# Side-chain swaps in a minibinder against transmembrane protein 254

A lone glutamate stands out on this face of transmembrane protein 254 from Episquamata, the only acidic residue in a largely helical site rich in aromatic and aliphatic side chains. Every structure and outcome described here is computed rather than measured, so real binding may differ.

The target sequence, which may be one domain of the protein: MRDESIGREVARSRMAVVSASGDGSQRADTYFHLTRPFWMLLILFGMSYYGWAVFSPSTIPYKRIGPLGTFTKFLLENHETAFQIGYLIAWLIHIGEALYAYKLCKSKDITDSSTLTKWVLQTLLFGIASLYYLLIYKPQKKTK

The starting minibinder, 93 residues long: SNDGKVVFNIVGMILSFQAMILTMLAAQHELLEEAAAHPEGPPPEKVRGIEERALRILREQLRMFLYHMRQRFLIMEQREAEKAAAEGGEPHN

Co-folded model of the target and the binder:
């Protein structure tokens, strides 16, 4: 009896310690993973350059950015409307990815509203680089 | 229309680029998981396998990106030639 009681107390204490030390890791309903800074900067640069080319094309230093500038200038001079539609489509893809992130959060039991907002906003801004971590996330056992 | 084909090519380039980002992220994650699982260092043959698969997929996605870009360059060259023919049908002939 006393040895059983001590064993249950130790097991209860280990579960409490795991729960407390789990504060360094995220609970299932509040799981969130920040996009790596490298990919954040790369995607921000790409989207910013595209927006710069769409909204202020005359200020781009086409000569200094090599083949990228040549291609951009060609599209702007010959296919400006299609280039602008491409920018819209790029944002629509980000919106679609953010909506899918919302669906994935729900299906993976990430239900905290603050955490949901973080996933949607991060995925809206960074697209696949944010969504990837939600895709590979495996929620804790939720069978039966 | 020509504008519809340009939009199709731009979307193709965007999607191929996203696939390349995804492939690099997946390879990085797999390598980090192997390093975490093996304090002595990840098994060399498994590292090579991850890298080879990632490089194969990246090559395929780069080929798709360049395919869409070349479709735009072909149209660009046709328009440059048409402009030159219209202008060059002048005094240099």
């Amino acid at each position: 009896m006393r040895d059983e009681s001590i064993g249950r107390e130790v097991a209860r204490s280990r579960m409490a310690v795991v729960s407390a030390s789990g504060d360094g890791s995220q609970r299932a309903d509040t799981y969130f993973h920040l996009t790596r800074p490298f990919w954040m900067l790369l995607i921000l640069f790409g989207m910013s350059y595209y927006g710069w080319a769409v909204f202020s094309p005359s200020t781009i230093p086409y000569k200094r950015i090599g083949p990228l500038g040549t291609f951009t200038k060609f599209l702007l001079e010959n296919h400006e409307t299609a280039f602008q539609i491409g920018y819209l489509i790029a944002w629509l893809i980000h919106i679609g990815e953010a909506l899918y992130a919302y669906k994935l959060c729900k299906s993976k039991d990430i239900t905290d509203s603050s955490t949901l907002t973080k996933w949607v906003l991060q995925t809206l801004l960074f697209g696949i680089a944010s969504l990837y971590y939600l895709l590979i996330y495996k929620p804790q056992k939720k069978t039966k | 229309s020509n504008d519809g084909k340009v939009v199709f090519n731009i979307v193709g380039m965007i999607l191929s680029f996203q696939a390349m980002i995804l492939t690099m992220l997946a390879a990085q994650h797999e390598l980090l998981e192997e390093a975490a699982a093996h304090p002595e260092g990840p098994p060399p043959e498994k590292v090579r396998g991850i890298e080879e698969r990632a490089l194969r997929i990246l090559r395929e996605q780069l080929r798709m990106f360049l395919y869409h870009m070349r479709q735009r360059f072909l149209i660009m060259e046709q328009r440059e030639a048409e402009k030159a023919a219209a202008e060059g049908g002048e005094p240099h002939n």

The starting design cannot be placed on the target with confidence. Each variant is made from the best design so far, the incumbent, and compared with it. All swaps are in the binder.

## L25→H

A quick pass on L25→H suggests that it hurts predicted binding. The swap puts a polar ring in place of a leucine on binder helix 1. Neither version has a reliable pose, so contacts cannot explain the loss, and L25 stays.

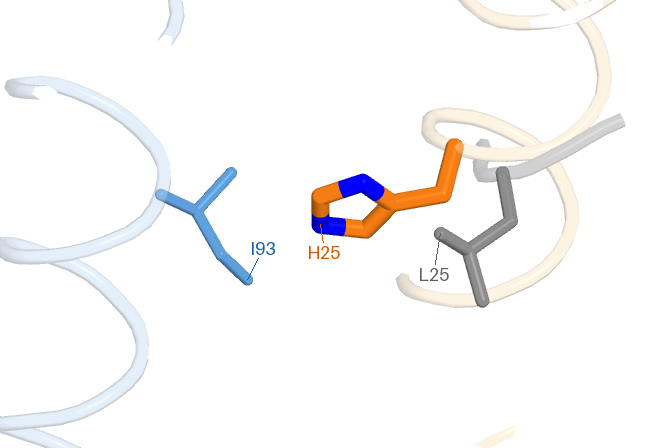
L25→H near target I93, with the old binder laid onto the new pose, the old side chain gray, the new one orange and target residues blue. Dashes in these pictures mark polar contacts in a single prediction; only those that persist from model to model count as bonds in the text.

## R79→E

With R79→E, the binder is predicted to hold the target more tightly than the incumbent does. The complex now has a credible pose, in which E79 on binder helix 2 hydrogen-bonds to the target's loop residue H79. A carboxylate plausibly suits that histidine better than a positively charged arginine does. E79 is carried forward.

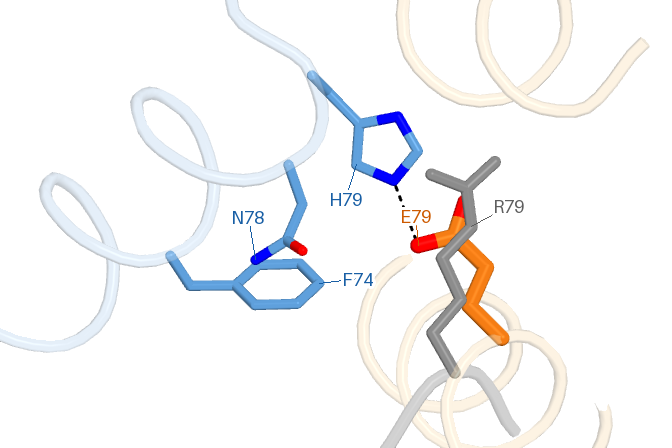
R79→E with target F74, N78 and H79.

## V7→L

After V7→L, the binder is expected to roughly match the incumbent in affinity. On helix 1, valine rests against target A82 and I85, while the longer leucine meets I85 and I89. Trading one nonpolar neighbour for another looks like an even exchange, and V7 stays.

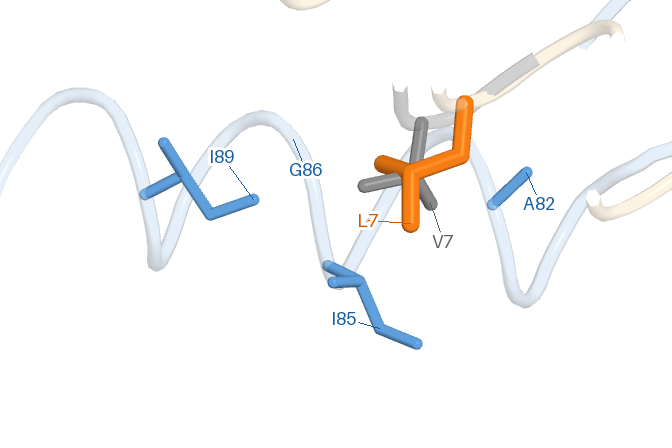
V7→L with target A82, I85, G86 and I89.

## V6→Y and V11→M

Taken together, V6→Y and V11→M seem to hurt modelled binding badly. In the incumbent's helix 1, V6 lies against target H79 and A82, and V11 against target I89; the variant has no dependable pose. The larger side chains may crowd a close fit, but neither can be blamed alone. Both valines stay.

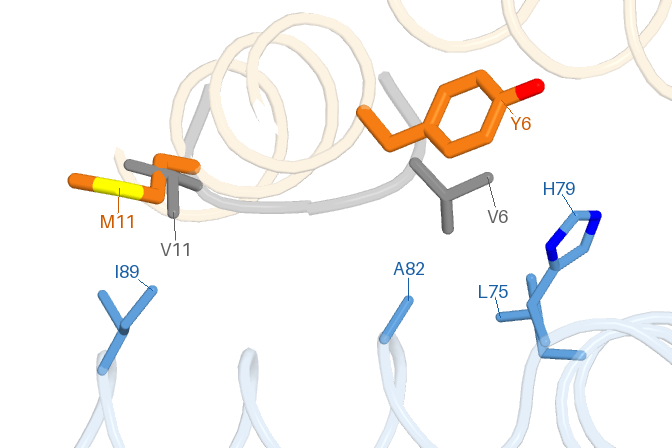
V6→Y and V11→M laid onto the earlier pose, with target L75, H79, A82 and I89.

## Q18→F and R72→Y

The variant carrying Q18→F and R72→Y is predicted to be a far looser binder than the incumbent. Q18 on helix 1 hydrogen-bonds to target E97 and touches I128, while R72 on helix 2 leans on target F71 and L75. With both made aromatic, the binder no longer docks convincingly. Phenylalanine cannot keep that hydrogen bond, though the tyrosine may also contribute, and neither swap is kept.

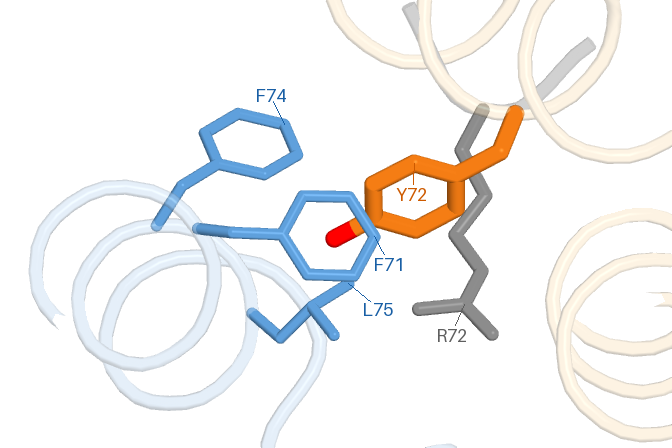
R72→Y laid onto the earlier pose, with target F71, F74 and L75.

## R72→L

After R72→L, the binder shows a large computed gain in affinity. Leucine only grazes target F71, where arginine lay against both F71 and L75. The new contacts arise further along helix 2, as binder M76 meets target F71 and binder E79 settles against target F74 and H79. Replacing a long, charged side chain with a compact one may let the helix sit better on this hydrophobic patch. L72 joins E79 in the incumbent.

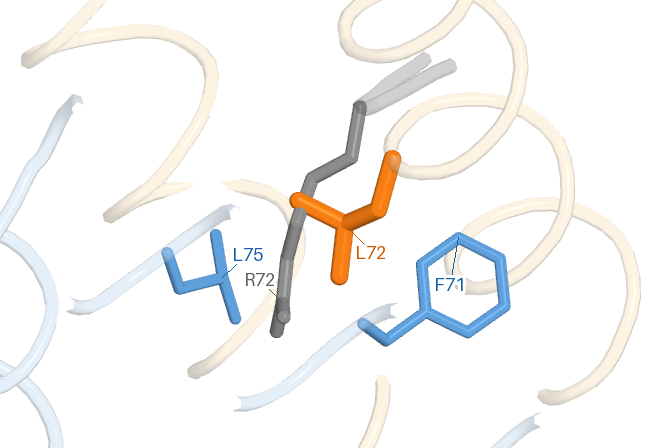
R72→L with target F71 and L75.

## M69→L

A quick look at M69→L finds it neutral for predicted binding. This helix 2 methionine only brushes target F71, and leucine makes no lasting contact, so there is apparently little to lose. M69 stays.

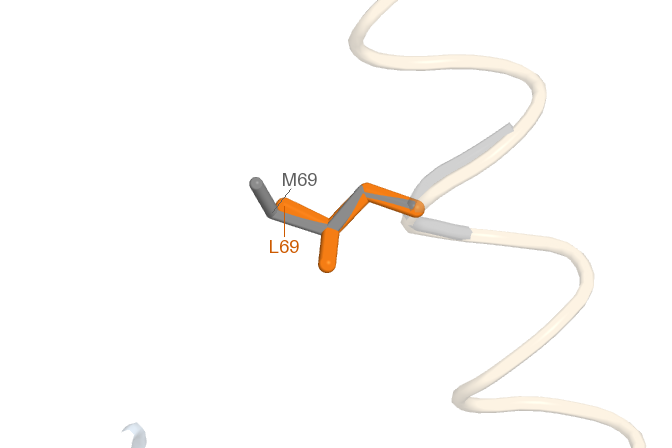
M69→L, with no target residue close enough to be drawn.

## V7→L alongside L72

Here V7→L is evaluated with L72 in place, and the variant is modelled as about as tight a binder as the incumbent. Leucine keeps target I85 but gives up A82, while binder D3 and I14 lose target A82 and A90, respectively. These losses carry no evident cost, and V7 remains.

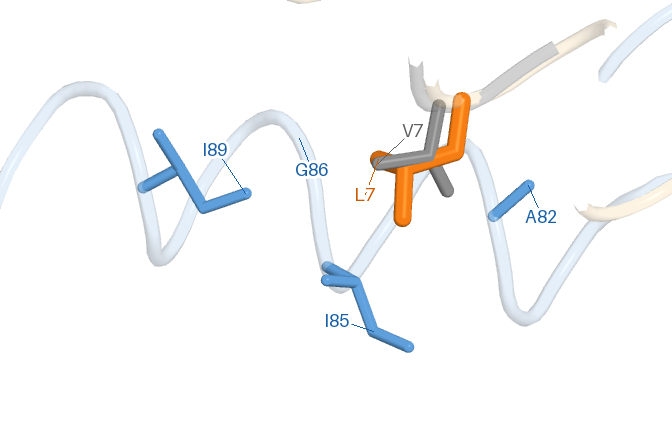
V7→L beside target A82, I85, G86 and I89.

## H29→Y

After H29→Y, predicted affinity is level with the incumbent's. Either ring on helix 1 lies against target Y132 and I136, and the larger tyrosine finds no new partner. H29 stays.

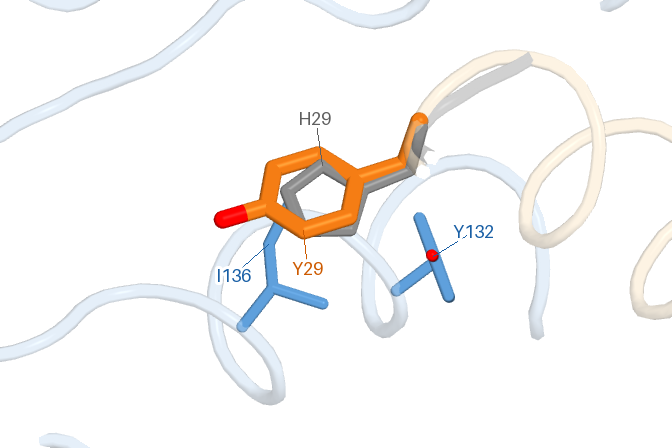
H29→Y with target Y132 and I136, the old binder laid onto the new pose.

## I21→V

I21→V seems to make little difference to computed binding. Isoleucine, on helix 1, nestles among target W39, I43, I128 and A129. Valine, a carbon shorter, lets go of I43, but binder F17 picks up target W39 and I43, which may compensate. I21 is retained.

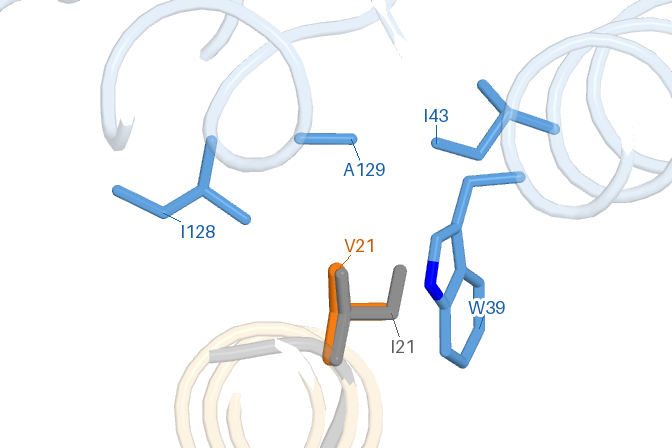
I21→V with target W39, I43, I128 and A129.

## Q18→R and Q28→E

With Q18→R and Q28→E, the result is predicted to be a tighter binder than the incumbent. On helix 1, Q18 hydrogen-bonds to target E97 and Q28 to target R36, and the swaps turn both interactions into salt bridges. R18 also keeps the contact with target I128, while binder D3 leaves target A82. Charge complementarity is the likely reason, though the credit cannot be divided between the swaps. Both are carried forward.

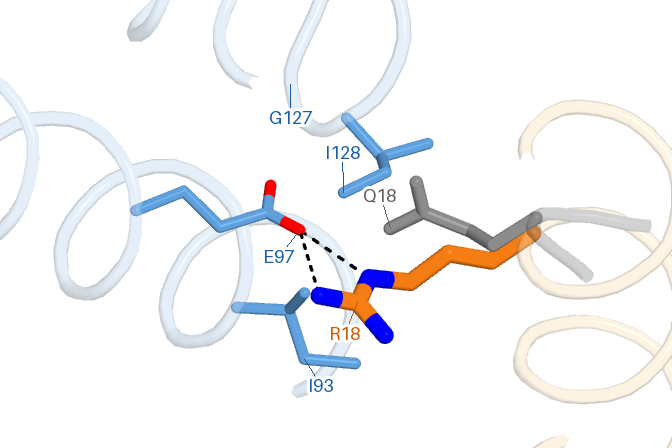
Q18→R with target I93, E97, G127 and I128.

## L22→A

After L22→A, expected affinity is on a par with the incumbent's. Leucine on helix 1 presses against target I128 and Y132, which alanine scarcely reaches, and binder D3 regains target A82. Bulk here appears dispensable, but removing it brings no advantage, so L22 stays.

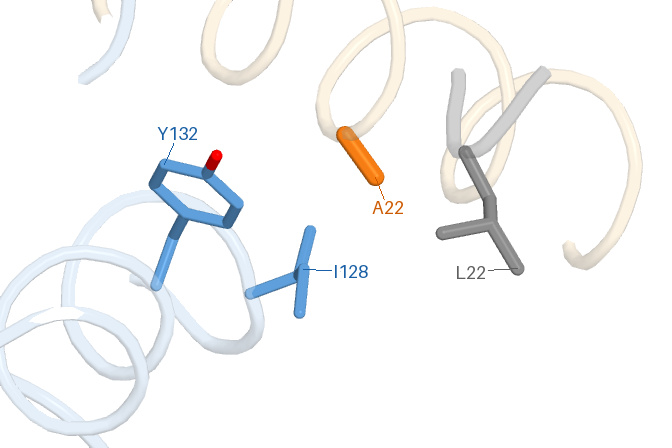
L22→A with target I128 and Y132.

## M24→R

A quick pass on M24→R leaves modelled binding about where it was. Both side chains reach from helix 1 to target W39, arginine's long stem perhaps standing in for methionine. Binder D3 and F17 gain target A82 and W39, respectively, while binder L25 loses target Y133. M24 is kept.

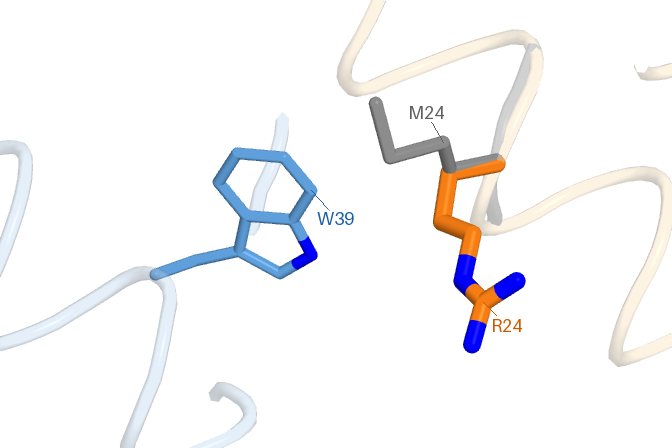
M24→R with target W39, the old binder laid onto the new pose.

## V11→F

The V11→F variant is predicted to bind about as tightly as the incumbent. Phenylalanine sits against target I89 as valine does; binder D3 gains target A82 and binder I10 loses target F83. Position 11 can evidently take bulk, which casts some suspicion on V6→Y in the earlier pair, although both the side chain and the background differ here. V11 stays.

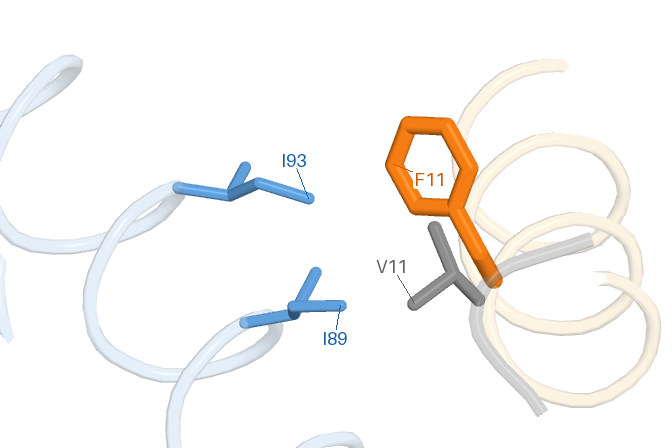
V11→F with target I89 and I93.

## A26→M

After A26→M, computed affinity is essentially unchanged. Alanine on helix 1 already touches target Y132, and methionine's extra length reaches nothing further. A26 remains.

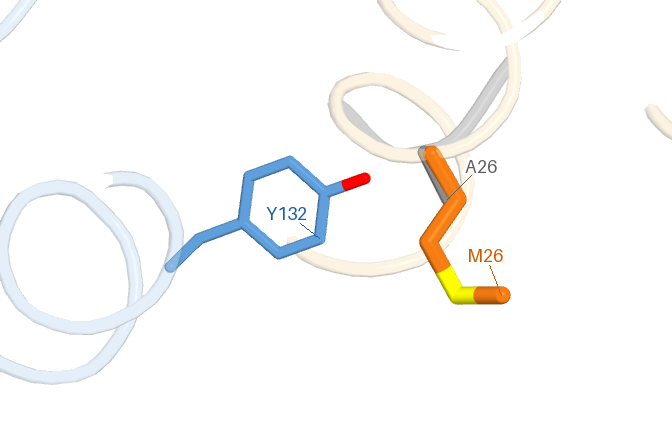
A26→M with target Y132.

## H29→M

H29→M looks neutral for predicted binding. Methionine keeps target Y132 and I136, as histidine and tyrosine do, so a ring seems unnecessary here. Binder D3 and F17 pick up target A82 and W39, respectively, and binder I10 slips off target F83. H29 stays.

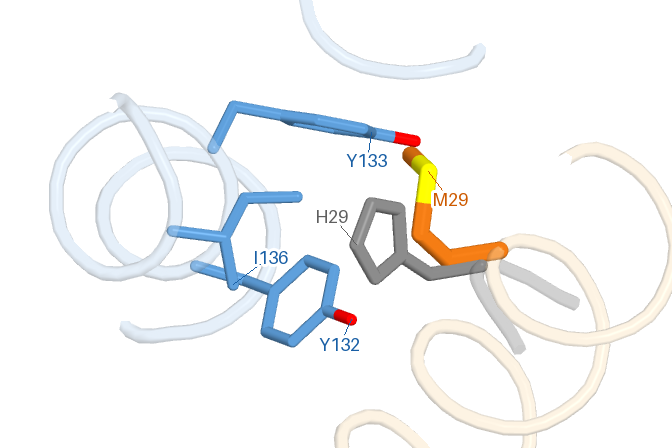
H29→M with target Y132, Y133 and I136.

## I10→L

With I10→L, the binder is expected to be about as tight as the incumbent. Isoleucine on helix 1 rests on target F83, whereas leucine skims target Y50, L75, A82 and F83. Diffuse, light contact may be worth as much as the firmer one, and I10 is kept.

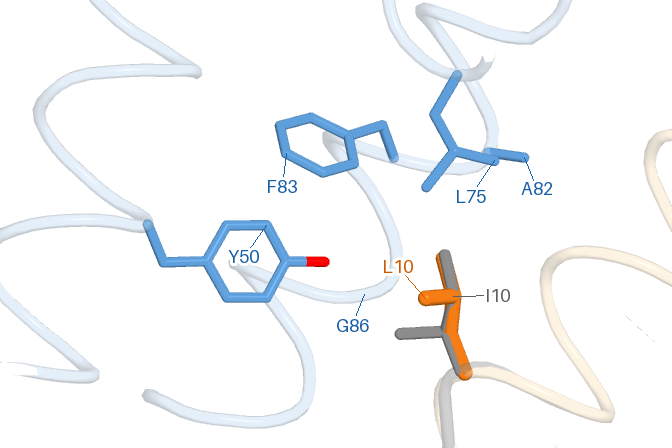
I10→L with target Y50, L75, A82, F83 and G86.

## R18→F

After R18→F, the binder shows a predicted loss in affinity relative to the incumbent. Phenylalanine finds target I93 but abandons the salt bridge to E97 and the contact with I128. Binder I14 and L25 also lose target A90 and Y133, respectively. The new nonpolar contact probably cannot repay leaving the glutamate without its partner, a reading that also fits the earlier variant containing Q18→F. R18 stays.

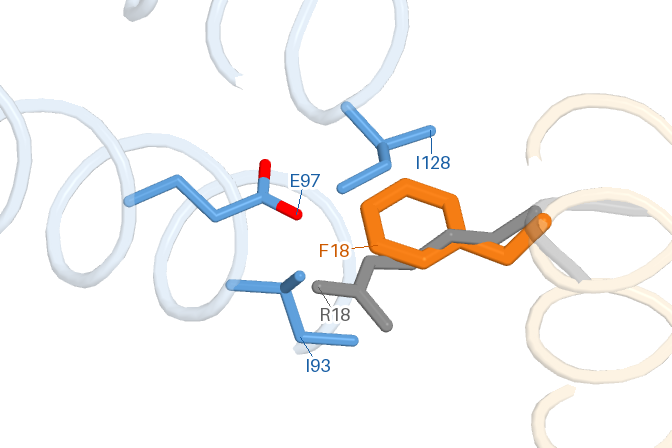
R18→F with target I93, E97 and I128.

## The design with Q18→R, Q28→E, R72→L and R79→E

The best design overall carries these four swaps. It ranks far above the start in predicted binding, and its interface is modelled with confidence.

Its sequence: SNDGKVVFNIVGMILSFRAMILTMLAAEHELLEEAAAHPEGPPPEKVRGIEERALRILREQLRMFLYHMRQLFLIMEQEEAEKAAAEGGEPHN

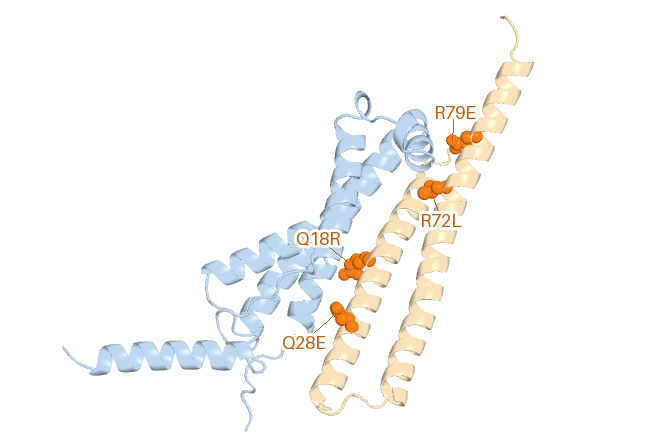
The whole final complex, with the target pale blue, the binder pale orange and the side chains that differ from the start as orange spheres.

## What this target wants from a binder

The predictions favor a long, mostly hydrophobic face on binder helix 1. Its V6, V7, I10, V11 and I14 follow the target from H79 to A90. Binder F17, I21 and M24 cover the patch formed by target W39, L42 and I43, while binder I21, L22, L25, A26 and H29 line the target helix from I128 to I136. The individual swaps at binder positions 7, 10, 11, 21, 22, 24, 26 and 29 are tolerated without predicted gain.

The target's polar residues are best met with complementary partners: binder R18 for target E97, binder E28 for target R36, and binder D3 and E79 hydrogen-bonding to target H79. On helix 2, the predictions prefer leucine to arginine at position 72, where it joins binder F73 against target F71 while binder M76 covers target F74.

They argue against phenylalanine at binder position 18, arginine at 72 or 79, and histidine at 25, where the final design's leucine lies among target A129, Y132 and Y133. The pairing of V6→Y with V11→M is also best avoided, and R72→Y remains suspect, though it is seen only alongside Q18→F.